The binder covers a mostly helical surface, bordered by strand and loop residues, on UPF0102 protein SAMN04488068_2930 from Gammaproteobacteria. It is a nanobody, numbered sequentially rather than by an antibody scheme.

Target sequence: MKGADAEDRALHYLQRQGLTLVRRNFRARGGEIDLVMRERDLLVLVEVRKRSSARYGDAAESVDARKRGRIVLAARWLLMQQPALARLATRFDVIAIDGDDRINWIRAAFDAGD

Starting binder sequence: EVQLVESGGGLVQPGGSLRLSCAASGRIFGDLNMGWFRQAPGQEREFVALILAIGDATDYSDSAKGRFTISRDNAKNTVYLQMNSLKPEDTGVYFCAAMNLRNFNWDYWGQGTQVTVSS

Structure prediction before any mutation:
């Protein structure tokens, strides 16, 4: 499955869960956010990943840390462009799509406050 | 770790002005997104104004637009709220807040300063 197809599936899945799209494929200053969603008064920044297996959090943790840094960097610029979003509490989620095309929605997949 | 101390509150007549200050310490102030919130007796805390580290971009509540101005002085590690045309409805405790940039939540709060607008 190509990355654009995975993002489409993730977007439609999240919309069925009641979230609304704010921004898609936001890029700024070397950072990137796949989906910027809103759940009521919560800003949800989503990374969409496709894997050959349904593994999460193992040997990929160091690669995920680099992507986490890029997401945080992009979020700072997103807020600069849309300052009203800074009123909202923010959560970082992952949508993982495995080799069987099953969607695993991982809420609060990382939080620097923990 | 960020410590925030508000000052400048007081009693003022309707139509008057006050300037609130919030001194920040502990982290490099220029990297912080800063905000002002307020709470009237018996009500939930509400957003007033924010200023972002990047570009000094700002946002205001509907009740603050046109009357209040948020600004920052990075040399003094201080954020200000200039409040003009004050109304009795502006009465409350005003809190300075700073955003935790790892999770983008308003995690750091001062103790608050009282603003009272009455005749």

All structures and outcomes here come from computation, and none has been checked by experiment. Every change is made in the binder. Each variant is built on and compared with the template, the best design so far.

## Variant 1: position 55

Does changing glycine 55 to phenylalanine impair binding? This CDR2 glycine has no stable contact with the target.

Prediction: No; binding is left about as it was, and the template stays. Phe55 lies against target Trp77 and Met80, and binder Arg102 reaches target Gly113, but the added contacts bring no clear gain.

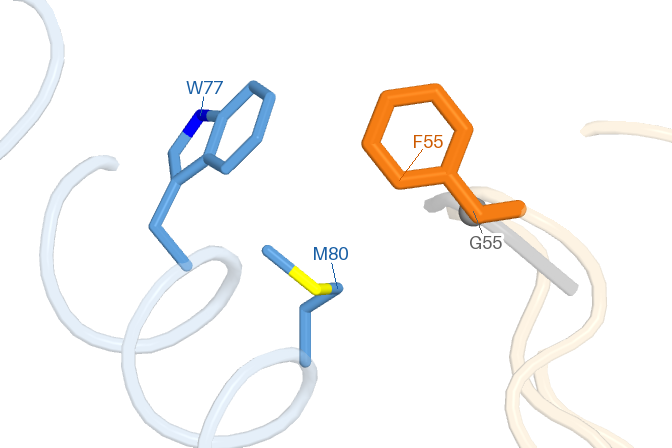
Glycine 55 to phenylalanine beside target Trp77 and Met80, with old side chains gray, new ones orange and target residues blue. Dashes in these pictures mark polar contacts in a single prediction; the text goes by what most predictions agree on, which may be fewer bonds.

## Variant 2: position 104

Is changing phenylalanine 104 to asparagine worthwhile? This CDR3 ring nestles among target Val72, Ala75, Arg76, Leu79, Thr90 and Phe92.

Prediction: Probably not; binding is expected to fall sharply. Asn104 keeps only target Thr90, and binder Met99 loses target Leu79. A small polar amide likely cannot satisfy this largely hydrophobic pocket.

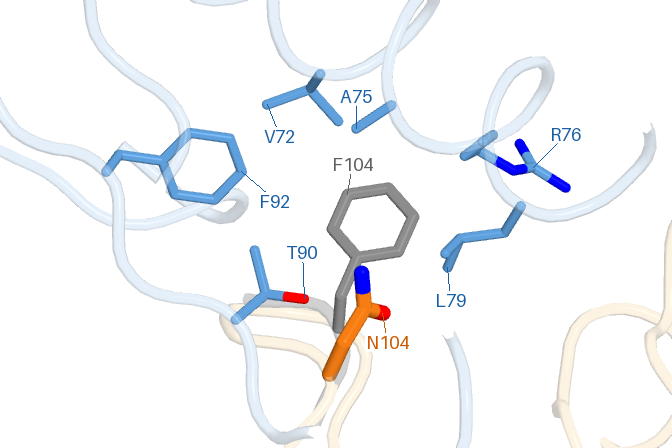
Phenylalanine 104 to asparagine among target Val72, Ala75, Arg76, Leu79, Thr90 and Phe92.

## Variant 3: positions 54 and 103

How do isoleucine 54 to valine and asparagine 103 to tryptophan together affect the thermodynamic favourability of binding? Ile54 in CDR2 rests on target Arg76, Trp77 and Met80; Asn103 in CDR3 grazes target Thr90, Phe92 and Ala112.

Prediction: It goes down steeply in the model. Val54 retains only target Met80, and Trp103 merely brushes target Thr90 and Asp111. Binder Phe104 gains a backbone hydrogen bond to target Thr90, while binder Met99 loses target Leu79. Valine's shorter reach may matter, but the two changes cannot be separated.

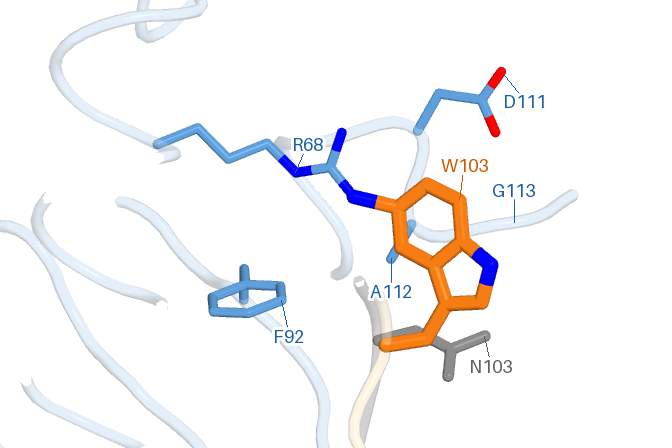
Asparagine 103 to tryptophan near target Phe92, Asp111 and Ala112.

## Variant 4: positions 31, 54 and 58

Suppose we change aspartate 31 to leucine, isoleucine 54 to valine and threonine 58 to serine. What happens to binding? Ile54 sits on its helical patch, while Asp31 in CDR1 skims target Arg76 and Thr58 in CDR2 skims target Pro83.

Prediction: It would probably weaken greatly. The binder cannot be placed reliably on the target. Val54 is shared with variant 3, which makes it a suspect without isolating it.

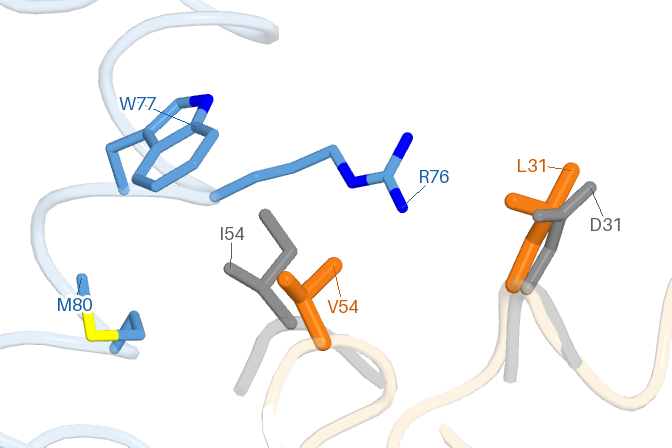
Isoleucine 54 to valine and aspartate 31 to leucine, overlaid on the template's pose by target Arg76, Trp77 and Met80.

## Variant 5: position 54

Which way does isoleucine 54 to arginine alone shift affinity? The isoleucine spans target Arg76, Trp77 and Met80.

Prediction: Downward; affinity likely drops. Like valine, Arg54 holds only target Met80. The patch seems to need isoleucine's nonpolar shape and reach, and a positive charge near target Arg76 may add repulsion.

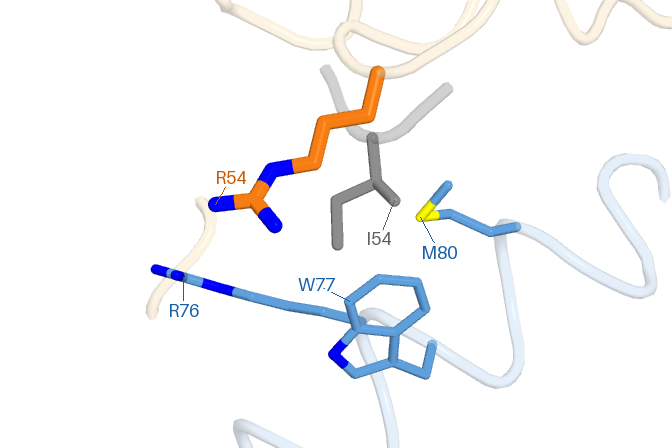
Isoleucine 54 to arginine beside target Arg76, Trp77 and Met80.

## Variant 6: positions 101, 104 and 105

Do leucine 101 to glutamine, phenylalanine 104 to glutamate and asparagine 105 to tyrosine together impair binding? In CDR3, Leu101 grazes target Val72 and Arg76, Phe104 fills its pocket, and Asn105 hydrogen-bonds to the backbone of target Thr90.

Prediction: Yes, modelled binding is severely impaired, and no dependable pose emerges. Burying a charge at 104 is a plausible cause, though the other changes may contribute.

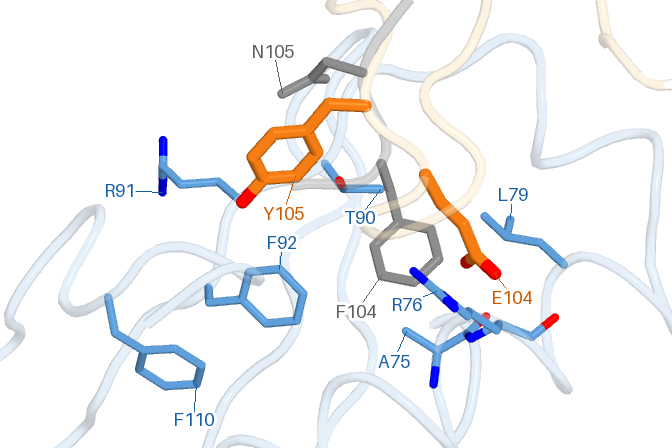
Phenylalanine 104 to glutamate and asparagine 105 to tyrosine near target Arg76, Leu79, Thr90 and Phe92.

## Variant 7: position 104

Would phenylalanine 104 to tyrosine be worth making? It adds a hydroxyl to the ring enclosed by target Val72, Ala75, Arg76, Leu79, Thr90 and Phe92.

Prediction: Probably not; binding is expected to fall. Tyr104 hydrogen-bonds to the backbone of target Val72 and Arg76 and keeps the other contacts except Phe92. Those bonds apparently do not repay the cost of burying a polar group.

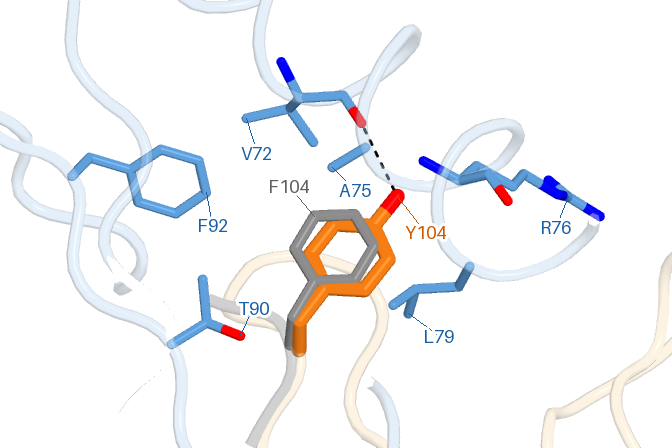
Phenylalanine 104 to tyrosine among target Val72, Ala75, Arg76, Leu79, Thr90 and Phe92.

## Variant 8: position 58

How does threonine 58 to valine affect the favourability of binding? The threonine only brushes target Pro83.

Prediction: It is essentially unaffected in the model, so the template is kept. Val58 is equally peripheral, which probably explains the tolerance. Binder Phe104 gains a backbone hydrogen bond to target Thr90 without evident benefit.

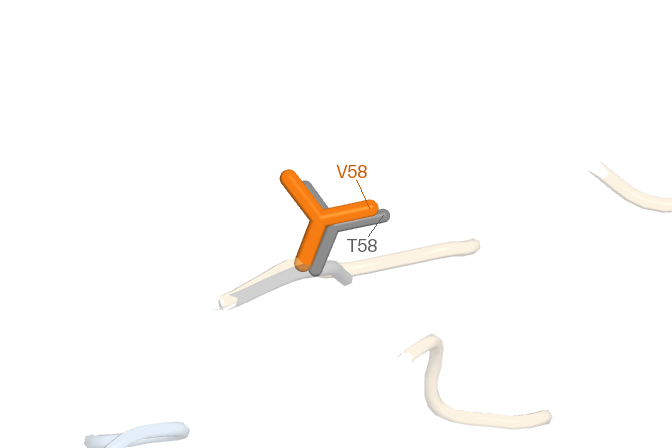
Threonine 58 to valine, with no target residue near enough to draw.

## Variant 9: positions 58, 103 and 107

Suppose we introduce threonine 58 to methionine, asparagine 103 to threonine and aspartate 107 to alanine. How does binding respond? Thr58 skims target Pro83, Asn103 skims target Thr90, Phe92 and Ala112, and Asp107 in CDR3 has no lasting contact.

Prediction: It would likely improve, and this variant becomes the template. All three positions stay as marginal as before, although binder Ala57 now meets target Met80. The contacts do not reveal which change helps, or why.

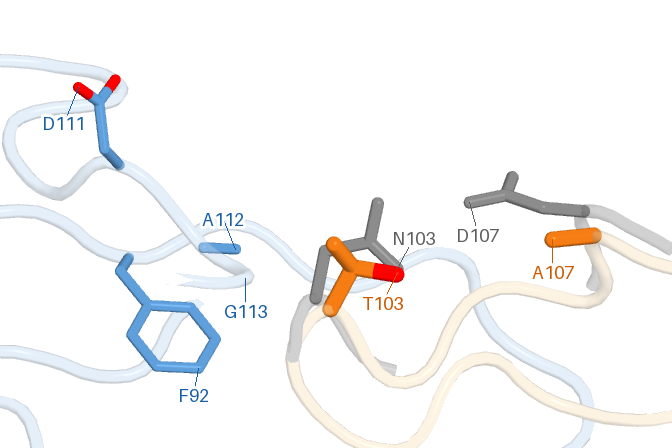
Asparagine 103 to threonine and aspartate 107 to alanine, with target Phe92, Asp111, Ala112 and Gly113.

## Variant 10: positions 55 and 104

In which direction do glycine 55 to phenylalanine and phenylalanine 104 to leucine move affinity? Gly55 has no stable partner, while Phe104 occupies the pocket between target Val72 and Phe92.

Prediction: Upward; affinity likely rises, and both changes enter the template. Phe55 covers target Trp77 and Met80. Leu104 contacts target Val72, Ala75 and Thr90, with a backbone hydrogen bond to Thr90, while binder Met99 loses target Ala86.

Leucine probably suits the pocket by keeping it nonpolar. Phe55 alone was neutral on the earlier template, but leucine is not tested alone, so the credit stays with the pair.

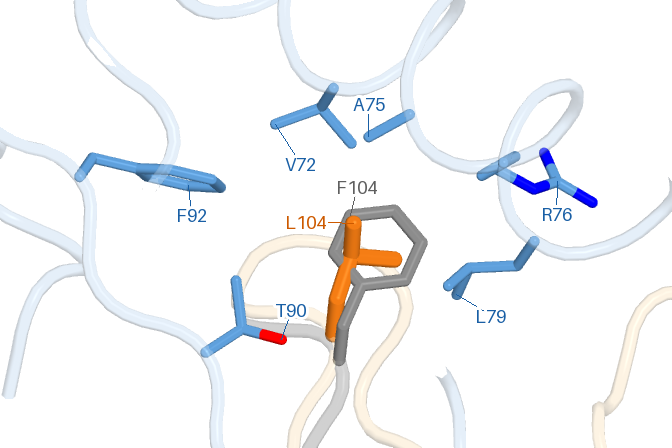
Phenylalanine 104 to leucine among target Val72, Ala75, Arg76, Leu79, Thr90 and Phe92.

## Variant 11: positions 52 and 101

Do leucine 52 to tryptophan and leucine 101 to asparagine impair binding? Leu52 in CDR2 leans on target Leu79 and Pro83; Leu101 lightly touches target Val72 and Arg76.

Prediction: Yes, binding is expected to suffer badly, and the binder's placement becomes uncertain. Tryptophan may be too bulky here, although the polar residue at 101 could also be responsible.

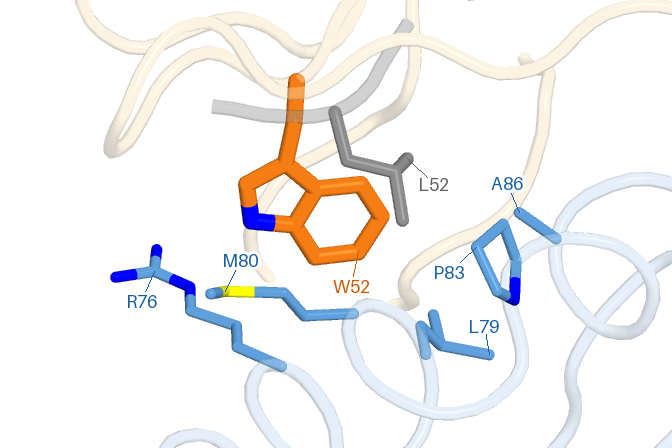
Leucine 52 to tryptophan near target Leu79, Met80 and Pro83.

## Variant 12: position 106

Is there anything to gain from tryptophan 106 to aspartate? This CDR3 residue hydrogen-bonds to the backbone of target Ala86.

Prediction: Probably not; a large loss of binding is computed, with no trustworthy pose. Aspartate cannot donate a side-chain hydrogen bond as tryptophan can, and losing the large ring may also unsettle the loop.

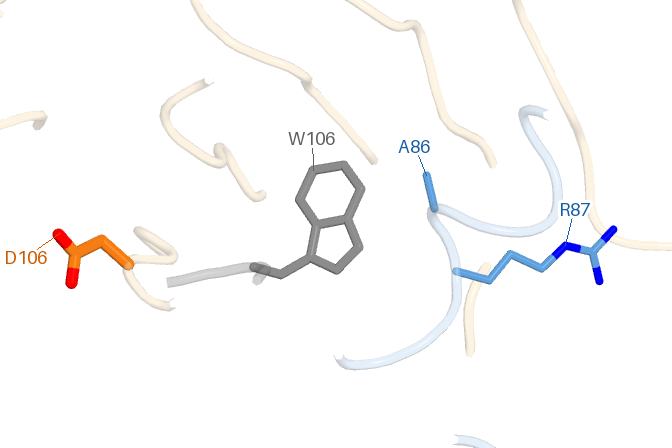
Tryptophan 106 to aspartate, overlaid on the template's pose beside target Ala86 and Arg87.

## Variant 13: position 59

What does aspartate 59 to asparagine do to the favourability of binding? Asp59 in CDR2 lies against target Pro83 and Ala84 and forms a salt bridge with target Arg87.

Prediction: It goes down sharply in the model. Asn59 keeps target Pro83 and Ala84 but loses the salt bridge, and binder Leu104 slips off target Val72. The two side chains are similar in shape, so the missing charge is the likely cause.

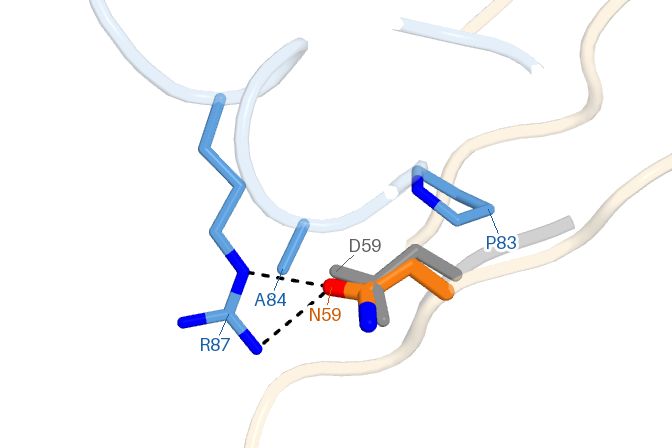
Aspartate 59 to asparagine beside target Pro83, Ala84 and Arg87.

## Variant 14: positions 102 and 104

Suppose we change arginine 102 to methionine and leucine 104 to histidine. What becomes of binding? Arg102 grazes target Val72 and Phe92. Leu104 contacts target Val72, Ala75 and Thr90 and makes a backbone hydrogen bond to Thr90.

Prediction: It would probably weaken greatly, and no binding pose is well supported. A polar histidine fits the pattern of losses at 104, but Met102 may share the blame.

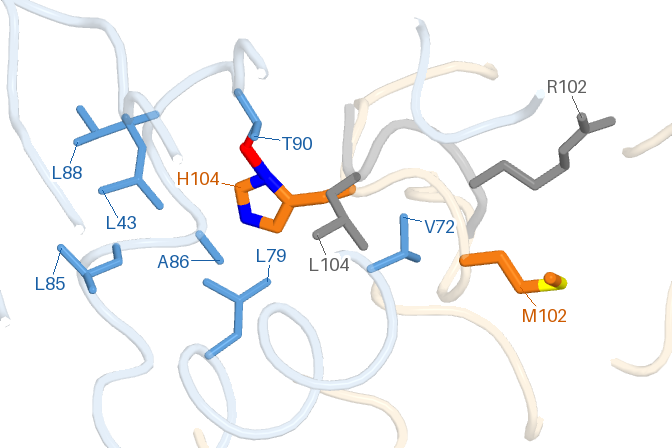
Leucine 104 to histidine and arginine 102 to methionine, with target residues including Val72, Leu79 and Thr90.

## Variant 15: position 58

Which way does returning methionine 58 to threonine shift affinity? The methionine only skims target Pro83.

Prediction: Neither direction; affinity is likely about unchanged, and the template keeps Met58. Thr58 makes the same glancing contact. This suggests that variant 9 owes its gain to Thr103, Ala107 or both.

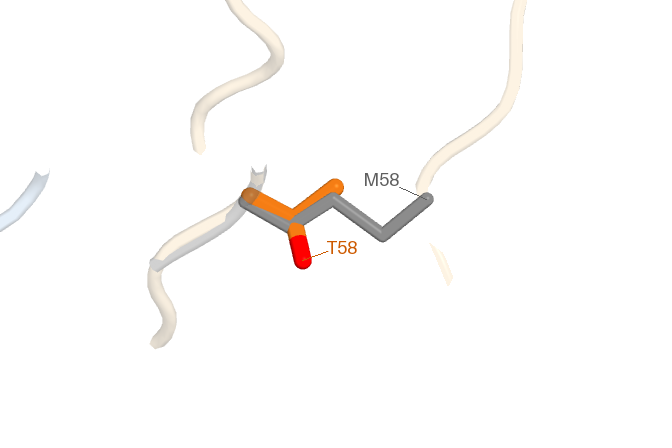
Methionine 58 to threonine, with no target residue within drawing range.

## Variant 16: position 101

Does leucine 101 to methionine impair binding? The leucine makes only faint contact with target Val72 and Arg76.

Prediction: No, it improves modelled binding and joins the template. Met101 settles against target Arg76, though binder Met99 loses target Leu79. The longer, flexible side chain probably reaches the arginine's nonpolar stem more easily.

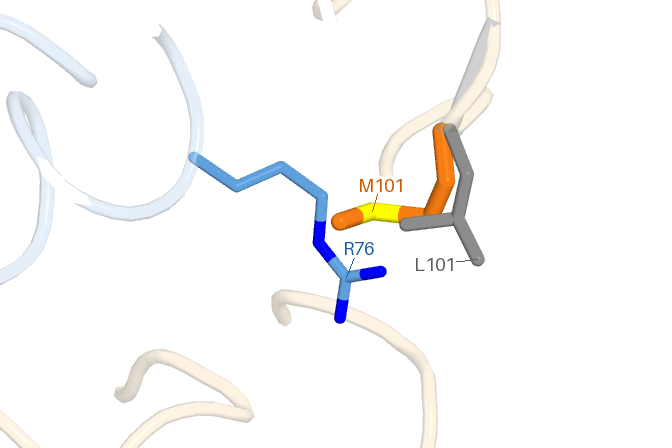
Leucine 101 to methionine beside target Arg76.

## Variant 17: position 50

Is leucine 50 to tyrosine worth trying? This CDR2 leucine rests on target Ala86.

Prediction: Probably not; binding is expected to fall steeply. Yet Tyr50 hydrogen-bonds to the backbone of target Pro83, Ala84 and Ala86 and presses against Pro83, Ala86 and Arg87. These contacts do not explain the loss; crowding or burial of the hydroxyl may be involved.

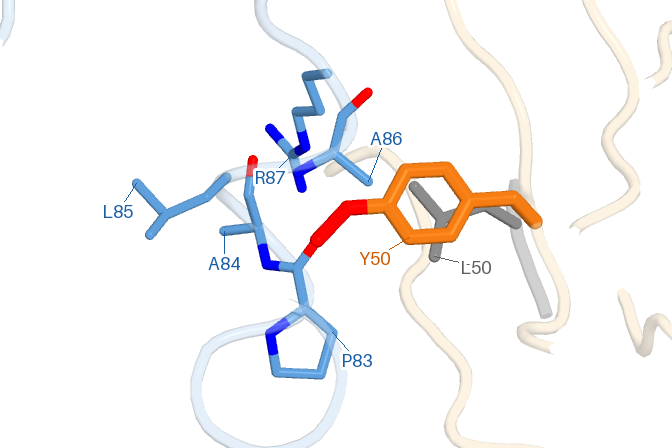
Leucine 50 to tyrosine beside target Pro83, Ala84, Leu85, Ala86 and Arg87.

## The final template

The best design is variant 16, predicted to bind far better than the start, with a confidently modelled interface. It carries Phe55, Met58, Met101, Thr103, Leu104 and Ala107.

Final binder sequence: EVQLVESGGGLVQPGGSLRLSCAASGRIFGDLNMGWFRQAPGQEREFVALILAIFDAMDYSDSAKGRFTISRDNAKNTVYLQMNSLKPEDTGVYFCAAMNMRTLNWAYWGQGTQVTVSS

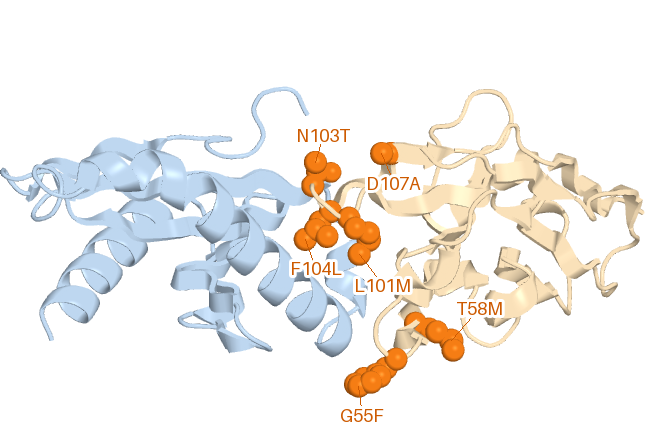
The final complex, with the target pale blue, the binder pale orange and side chains that differ from the start as orange spheres.

## What this target wants

The predictions favor nonpolar side chains along the target's helical face. Binder position 104 suits leucine or phenylalanine in the pocket by target Val72, Ala75 and Thr90. Binder Ile54 covers target Arg76, Trp77 and Met80, and binder Met101 adds contact with Arg76. Binder Phe55 fits alongside, though it brings no clear gain alone. Binder Leu50 and Leu52 supply moderate bulk against target Ala86, Leu79 and Pro83.

The favored polar contacts are specific: a negative charge at binder position 59 for target Arg87, and binder Trp106 bonded to the backbone of target Ala86. The final design also keeps binder Asn105 bonded to the backbone of target Thr90, and framework Phe47 and Tyr60 against target Arg87, though none of these is tested alone. Binder position 58 tolerates threonine, valine or methionine.

The predictions argue against polar or charged groups at binder position 104, arginine at 54, tyrosine at 50, and giving up Asp59 or Trp106. Valine at 54 and tryptophan at 52 are suspect, but appear only with other changes. Extra hydrogen bonds do not by themselves improve predicted binding on this surface.